Designing a nanobody against bacterial NADPH-dependent 7-cyano-7-deazaguanine reductase

The nanobody covered a surface of this bacterial reductase built mostly from β-strands, including the one nearest the C-terminus, with a few helix and loop residues alongside. Such a surface offers both backbone hydrogen bonds and side chains to rest against.

Target sequence: MKKEILEVFDNRFPDRDYTIEIVNPEFTSVCPKTGLPDFGTITISYIPDKVCIELKSLKYYYLEFRNAGIFYENVTNTILDHMVETLRPREITVTTEWKARGGITETVSVSWSACGD

Starting nanobody sequence: EVQLLESGGGLVQAGDSLRLSCAASGRTDSTGFMGWFRQAPGKEREFVAAISARGAFIYYADSVKGRFTISRDNAKNTVYLQMNSLKPEDTAIYYCAAGLRHAIINGNVRLVDPYWGQGTQVTVSS

Predicted structure:
């Protein structure tokens, strides 16, 4: 996936910790085994350091996954890595919730924290 | 190379409270997440609670929600577990853990390449 799509803007309140939560209930990708669409809700929750994620760019970033054959755990970890590289946040969690066919559901949550700052 | 030292375990009666402490020393760049796991005799180690360095992310196992509180004092590099309303089922060795990342898959918390303490025994008699 192309992290270069992600844009940022300056955090004007770097002297306080505050949490930004961004929910996308309409995420889609492709099951690598069947080629059928997978649907999910992605939640990004983070404490910004120097920059915040620009939401229009995040929307286009998510759209790059719509035809990607990728497992749920790999989607979640890829998004975490790209967000950490782009934002260098103080703390971040990426959570994905998937409604698989046959009544099976999966929730994957991965987190990262900048220690020592 | 972070070292974790647990303290505060002991023998108590059902309904009592205990406070566990875990002091981290050495390289603190591996303590972005700290938390507690426990292992009862004959069972696998299970997740209890975790907290991020700045406290934005706090997680509890369902079996301890409302009874246990995790907190952190970064000036002392110490994480605490306040355990209230203890039950005999809480009897276990409690292990402190630290790492930069964790994953939760369907409620199952896994630390990525964690450091572990040696554990402290908590025994709750009825």
């Amino acid at each position: 996936m192309k992290k270069e799509i992600l844009e940022v803007f300056d955090n004007r309140f770097p002297d306080r910790d505050y949490t930004i939560e961004i929910v996308n209930p309409e995420f889609t990708s492709v099951c690598p085994k069947t080629g059928l669409p997978d649907f999910g809700t992605i939640t990004i929750s983070y404490i910004p350091d120097k920059v915040c994620i620009e939401l229009k760019s995040l929307k286009y970033y998510y759209l790059e996954f719509r035809n990607a054959g990728i497992f749920y755990e790999n989607v979640t970890n890829t998004i975490l890595d790209h967000m950490v590289e782009t934002l260098r946040p103080r703390e971040i969690t990426v959570t994905t919730e998937w409604k698989a066919r046959g009544g099976i559901t999966e929730t994957v949550s991965v987190s990262w924290s900048a220690c020592g700052d | 190379e972070v070292q974790l030292l647990e303290s505060g375990g002991g023998l108590v009666q059902a309904g009592d409270s205990l406070r566990l402490s875990c002091a981290a020393s050495g390289r603190t760049d591996s303590t972005g997440f700290m938390g507690w796991f426990r292992q009862a005799p004959g069972k696998e180690r299970e997740f209890v609670a975790a907290i991020s360095a700045r406290g934005a992310f706090i997680y509890y196992a369902d079996s301890v929600k409302g009874r246990f509180t995790i907190s952190r004092d970064n000036a002392k590099n110490t994480v605490y577990l306040q355990m209230n309303s203890l039950k005999p089922e809480d009897t276990a060795i409690y292990y402190c853990a630290a790492g930069l990342r964790h994953a939760i898959i369907n409620g199952n918390v896994r630390l990525v390449d964690p450091y572990w303490g040696q554990g402290t025994q908590v025994t709750v008699s009825s």

Every structure and binding outcome here is a computed prediction, with no measured affinity behind it. Residues are numbered sequentially along each chain, not by an antibody scheme, and all changes were made in the binder.

Of the binder's three recognition loops, CDR1 initially lay against target S111 to S113, CDR2 gathered around target E91, and CDR3 ran alongside target T107 to S111. This design was the first running best.

1. A53S+I104T changed two residues that made backbone hydrogen bonds, A53 to target E91 and I104 to target S109, against which it also rested. The pair had essentially no effect on predicted binding and was not kept. Both bonds survived, probably because they did not depend on the side chains, although T104 lost the packing.

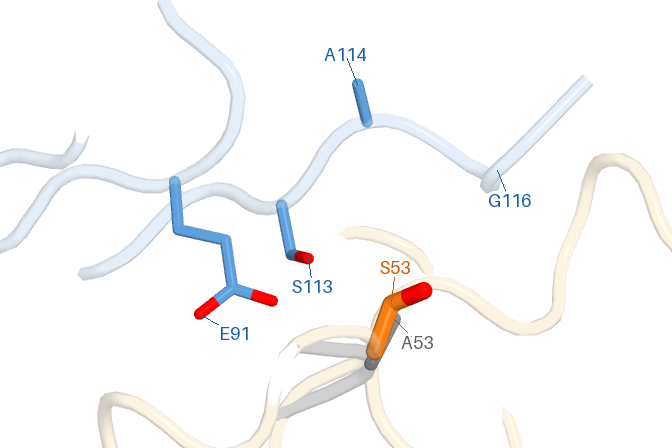
A53S near target E91, S113 and A114, with the old side chain gray, the new one orange and target residues blue. In every panel, a dashed line is a polar contact in that particular model; the text counts only contacts that most of the models share.

2. F33T+R101Y replaced a ring lying against target S111, W112 and S113, and an arginine that touched target W112 and formed a salt bridge with target D81. The computed verdict was an impaired binder. No reliable pose emerged; losing the F33 ring was a plausible cause, though not tested alone.

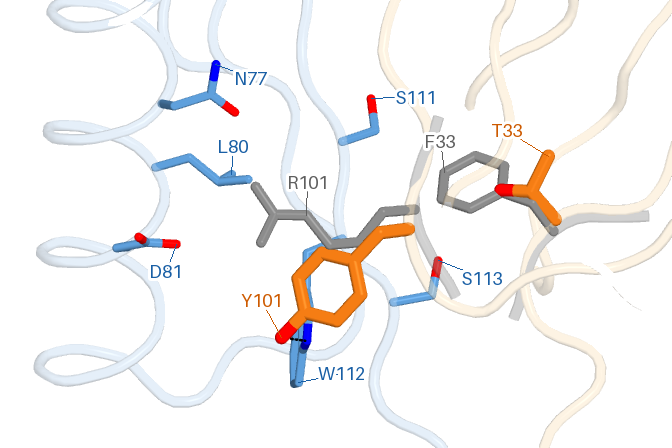
F33T+R101Y near target L80, D81 and S111 to S113.

3. T31W+R54D changed T31, which grazed target C115, and R54, which formed a salt bridge with target D17 and lay against target I47, R90 and E91. Relative to the running best, it weakened the predicted association. Its placement was uncertain, but the acidic D17 and E91 could have repelled an aspartate.

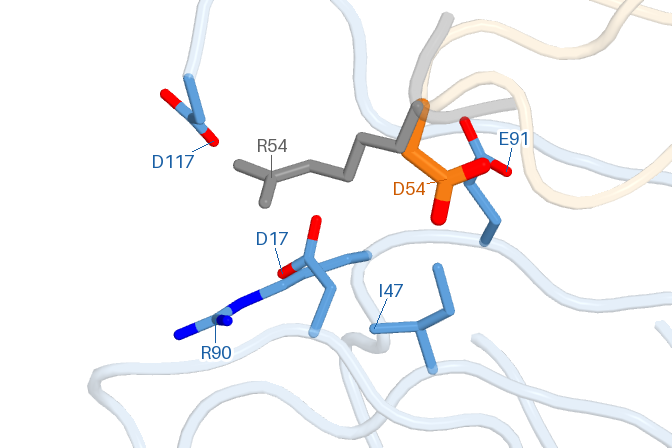
R54D, laid onto the earlier design's pose, near target D17, I47, R90 and E91.

4. R54K+R101L replaced the arginines paired with target D17 and D81. The predicted effect on binding was unfavorable, and no dependable structure resulted. Lysine retains a positive charge, so either charge alone was insufficient at position 54 or leucine suited position 101 poorly.

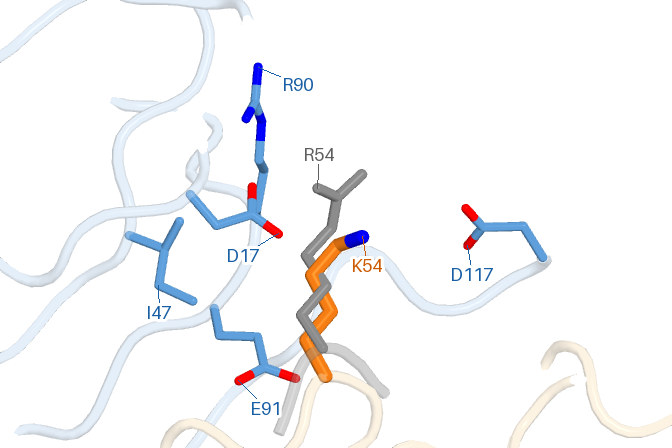
R54K near target D17, I47, R90 and E91.

5. A53L+F57I changed the alanine bonded to target E91 and a ring spanning target S45, E91, I92 and T93. It left predicted binding about the same and was not kept. L53 held its bond and reached target C115, while I57 made only glancing contacts and binder Y59 lost its hydrogen bond to target T93. Gain and loss may have cancelled.

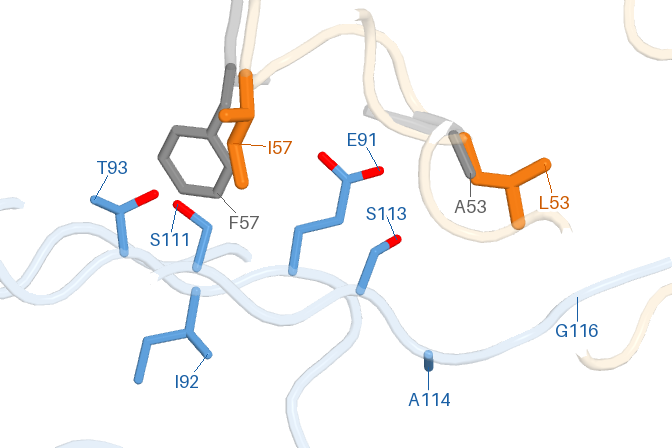
A53L+F57I near target E91, I92, T93 and S113.

6. G55D+N106Y changed G55, which brushed target E91, and N106, which rested on target E106 and bonded to the backbone of target T107 through both backbone and side chain. The verdict was a binder predicted to be impaired. The pose was unresolved; an acid near E91 or the loss of asparagine's amide could have been responsible.

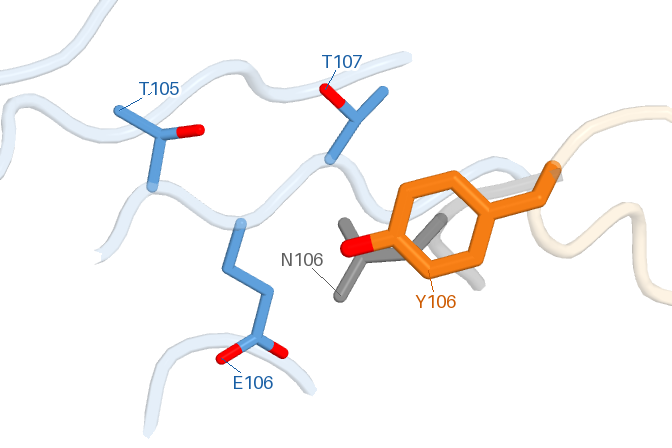
N106Y near target T105, E106 and T107.

7. R101Y+H102L replaced the arginine contacting target D81 and W112, and a histidine paired backbone to backbone with target S111. Relative to the running best, it greatly strengthened the predicted association, and both changes were carried forward. Y101 lay against target L80 and W112, and L102 kept the backbone bond. Binder A53 gained a backbone bond to target S113, while binder Y59 lost its bonds to target T93 and S111. An aromatic ring may have suited the hydrophobic L80 and W112 patch better than a charge did, although neither change was isolated.

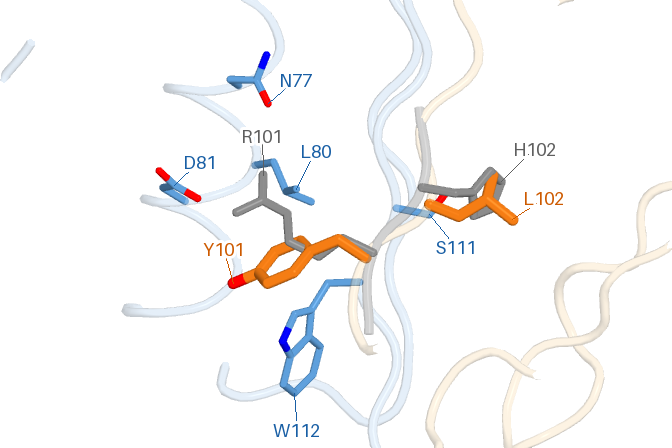
R101Y+H102L near target L80, D81, S111 and W112.

8. T28K+I104F changed T28, in slight contact with target C115 and D117, and I104, on target S109. The computed effect was unfavorable. K28 no longer reached D117, but F104 kept its predecessor's contacts, and binder G32 and Y59 gained hydrogen bonds to target S113 and S111, respectively. These contacts did not clearly explain the decline.

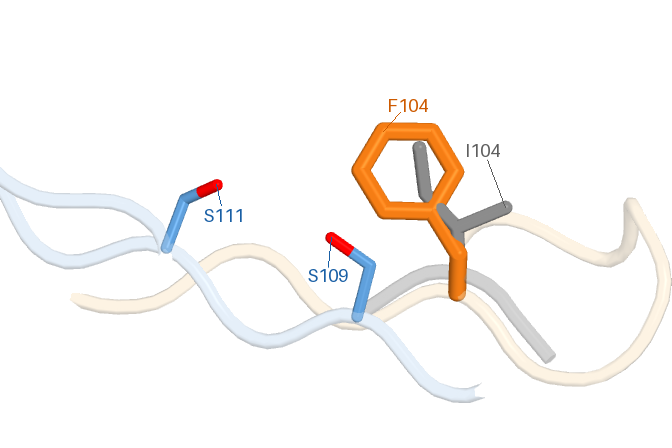
I104F near target S109 and S111.

9. G32D+N106S replaced a glycine skimming target S113, A114 and C115, and the asparagine bonded to target T107. It sharply weakened predicted binding, leaving no trustworthy pose. Aspartate may have crowded the glycine's space, or serine may have been too short to reach the target backbone.

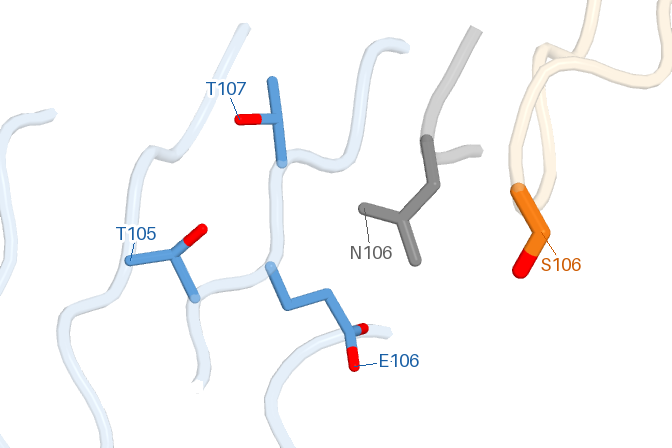
N106S, laid onto the earlier design's pose, near target T105, E106 and T107.

10. A53S+N106Q changed A53, now contacting target E91, S113 and C115, and N106, on target E106 and T107. The modelled verdict was a poorer binder. S53 added hydrogen bonds to target E91, S113 and A114, but Q106 merely grazed T107. Losing asparagine's close fit probably outweighed the additions: the same amide on a longer side chain need not do the same job.

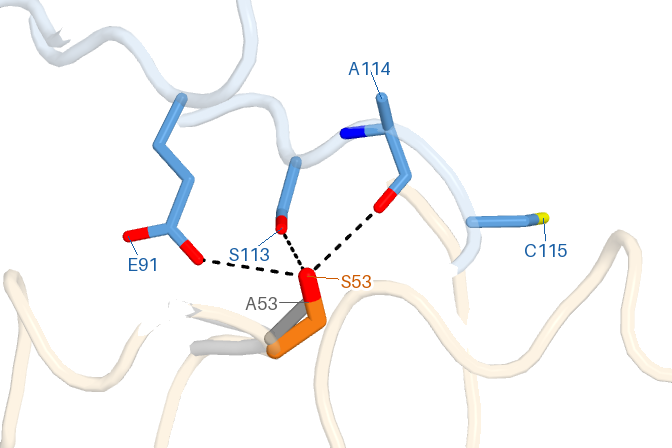
A53S near target E91, S113, A114 and C115.

11. F33W+F57G changed the rings covering target S111 to S113 and target S45 and E91 to T93. Against the running best, it greatly weakened the modelled association. W33 packed only against S111, G57 hardly reached E91, and binder A56 lost its contacts with target I47 and E91. Removing the ring at position 57 may have loosened CDR2, though the bulkier W33 could also have contributed.

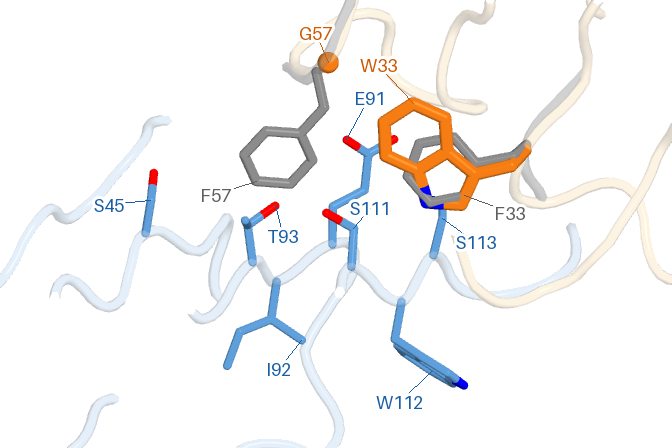
F33W+F57G near target S45, E91 to T93 and S111 to S113.

12. D29S+I104T replaced an aspartate brushing target A114 and C115, and the isoleucine on target S109. The predicted effect was favorable, and this variant became the running best. T104 preserved the bond and packing, S29 also brushed target D117, binder I105 settled against target E106, and binder Y59 regained its bond to target S111. Removing a negative charge near D117 may have helped. I104T had appeared in a neutral pair earlier, so its share was uncertain.

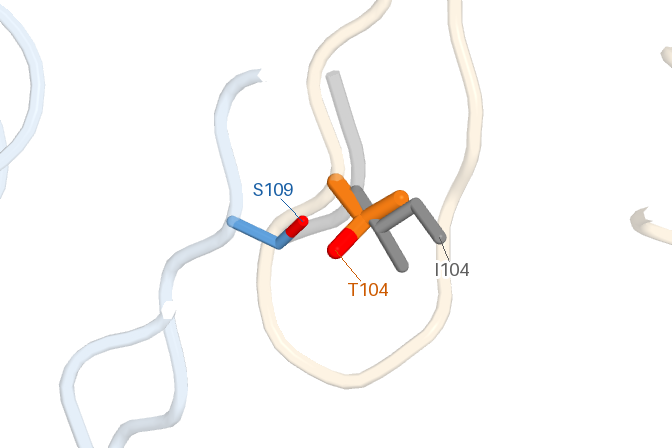
I104T beside target S109.

13. G55L+I105Y changed the glycine at the edge of target E91 and the isoleucine against target E106. It weakened predicted binding. Y105 extended to target V108 and L55 gained nothing, while binder N106 lost its packing against target E106. That loss may have mattered, or CDR2 may have needed glycine's backbone freedom.

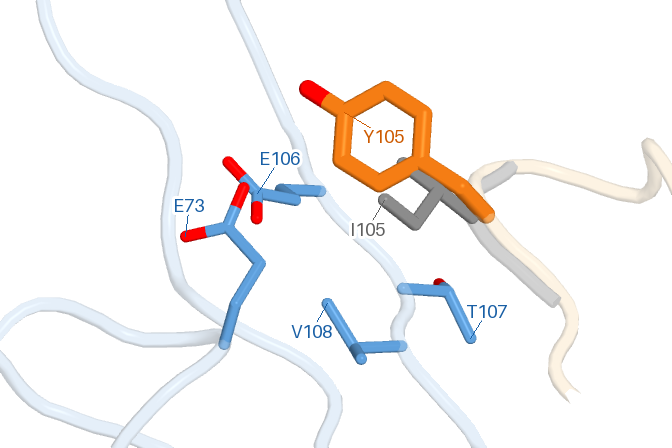
I105Y near target E73, E106 and V108.

14. T31I+R54P changed the threonine grazing target C115 and the arginine spanning target D17, I47, R90 and E91. The computed verdict was a severely impaired binder, which could not be placed reliably. Proline cannot form the salt bridge and restricts the backbone, so it may have disrupted CDR2.

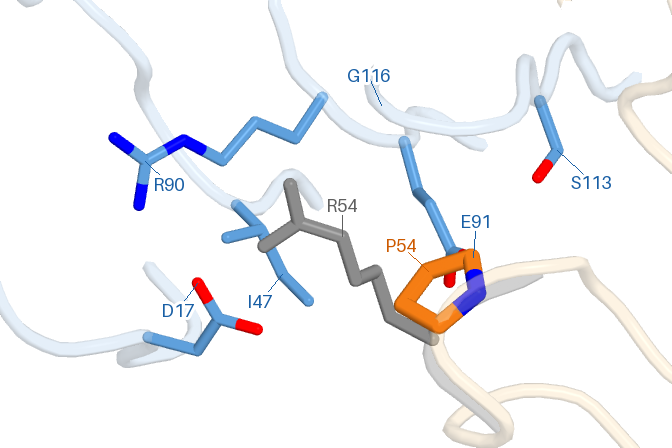
R54P, laid onto the earlier design's pose, near target D17, I47, R90 and E91.

15. A53I+A103M enlarged A53, on target E91, S113 and C115, and A103, lightly touching target S109 and V110. Relative to the running best, the predicted association was far weaker, with no settled pose. Since leucine had been tolerated at position 53 in an earlier background, crowding at 103 or isoleucine's branching near the backbone seemed likelier than bulk alone at 53.

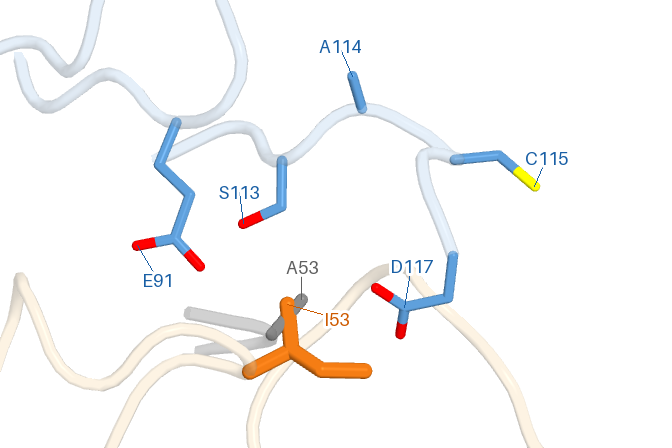
A53I near target E91, S113 and C115.

16. T28P+I105W changed T28, now hydrogen-bonded to target D117, and I105, against target E106. The modelled effect on binding was unfavorable. W105 added a hydrogen bond to E106, but P28 lost the D117 bond and binder N106 again lost its packing. A large ring at position 105 may have disturbed its neighbor.

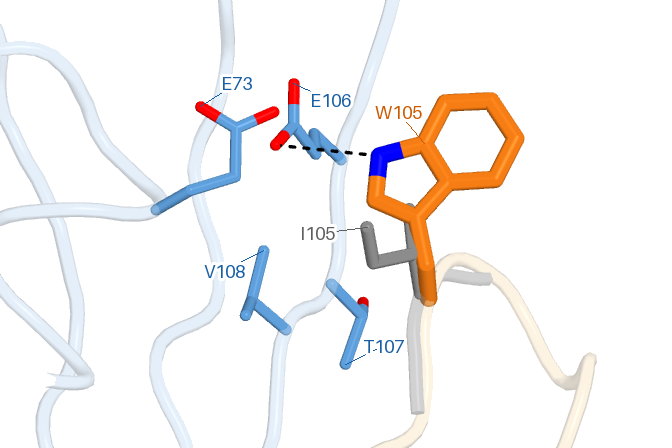
I105W near target E73, E106 and V108.

17. A103L+I105Q replaced the alanine close to target S109 and V110, and the isoleucine on target E106. It greatly weakened predicted binding, and the complex's geometry was uncertain. A second steep decline with a larger residue at position 103 suggested limited room there, although glutamine could have contributed.

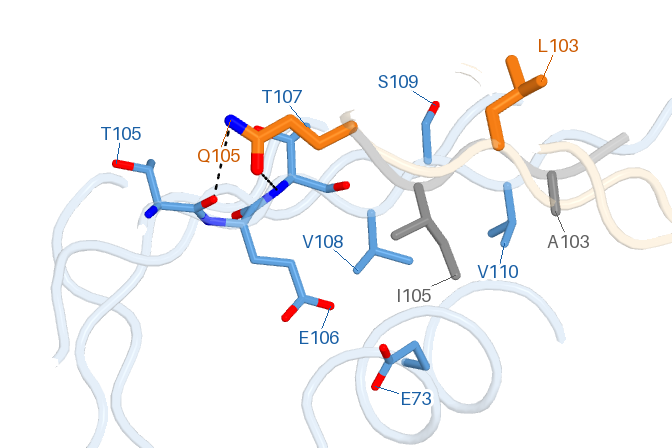
A103L+I105Q near target E106, V108, S109 and V110.

18. T104V+V109E changed T104, on target S109, and binder V109, which had no lasting target contact. The predicted verdict was an impaired binder. V104 kept the backbone bond but lost its packing, binder I105 lost its packing against target E106, and E109 still made no steady contact. Threonine's hydroxyl may have suited the polar serine better, or the new charge may have acted indirectly.

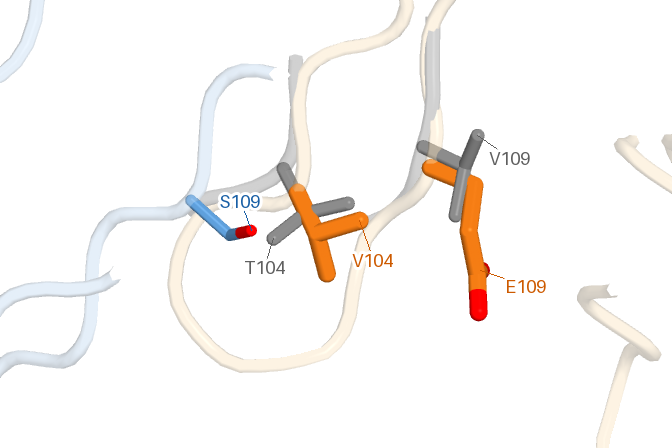
Binder changes T104V+V109E, shown with target S109.

The best design overall was variant 12, carrying D29S+R101Y+H102L+I104T. It was predicted to bind far better than the starting nanobody, and its interface was modelled with confidence.

Final sequence: EVQLLESGGGLVQAGDSLRLSCAASGRTSSTGFMGWFRQAPGKEREFVAAISARGAFIYYADSVKGRFTISRDNAKNTVYLQMNSLKPEDTAIYYCAAGLYLATINGNVRLVDPYWGQGTQVTVSS

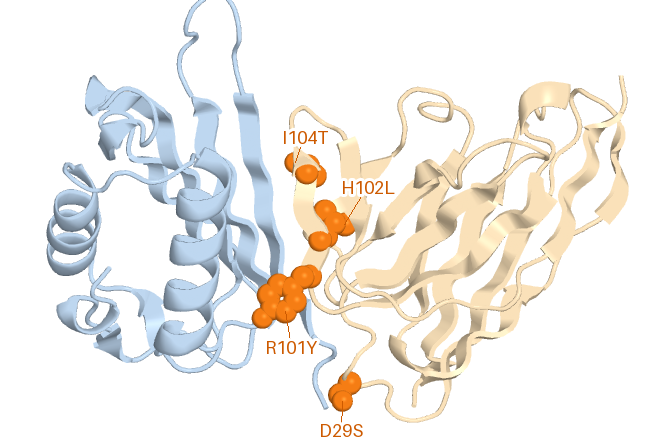
The final complex, with the target pale blue, the binder pale orange and side chains that differ from the start as orange spheres.

The predictions favored a binder whose CDR3 paired with the target's strand, with backbone bonds from binder L100, L102, T104 and N106 to target S113, S111, S109 and T107, respectively. Along that loop, they favored tyrosine at 101 against target L80 and W112 together with leucine at 102, then a small residue at 103, isoleucine at 105 and asparagine at 106. Threonine at 104 was favored in combination with an uncharged serine at 29.

Elsewhere, they favored keeping binder F33 over target S111 to S113, binder R54 beside target D17, the CDR2 hydrogen bonds to target E91, and a substantial hydrophobic side chain at binder position 57. They disfavored variants with aspartate at binder positions 32, 54 or 55, proline at 28 or 54, bulk at 103, large rings at 104 or 105, or any tested replacement of N106. Because every variant carried two changes, these single-position preferences remain inferences.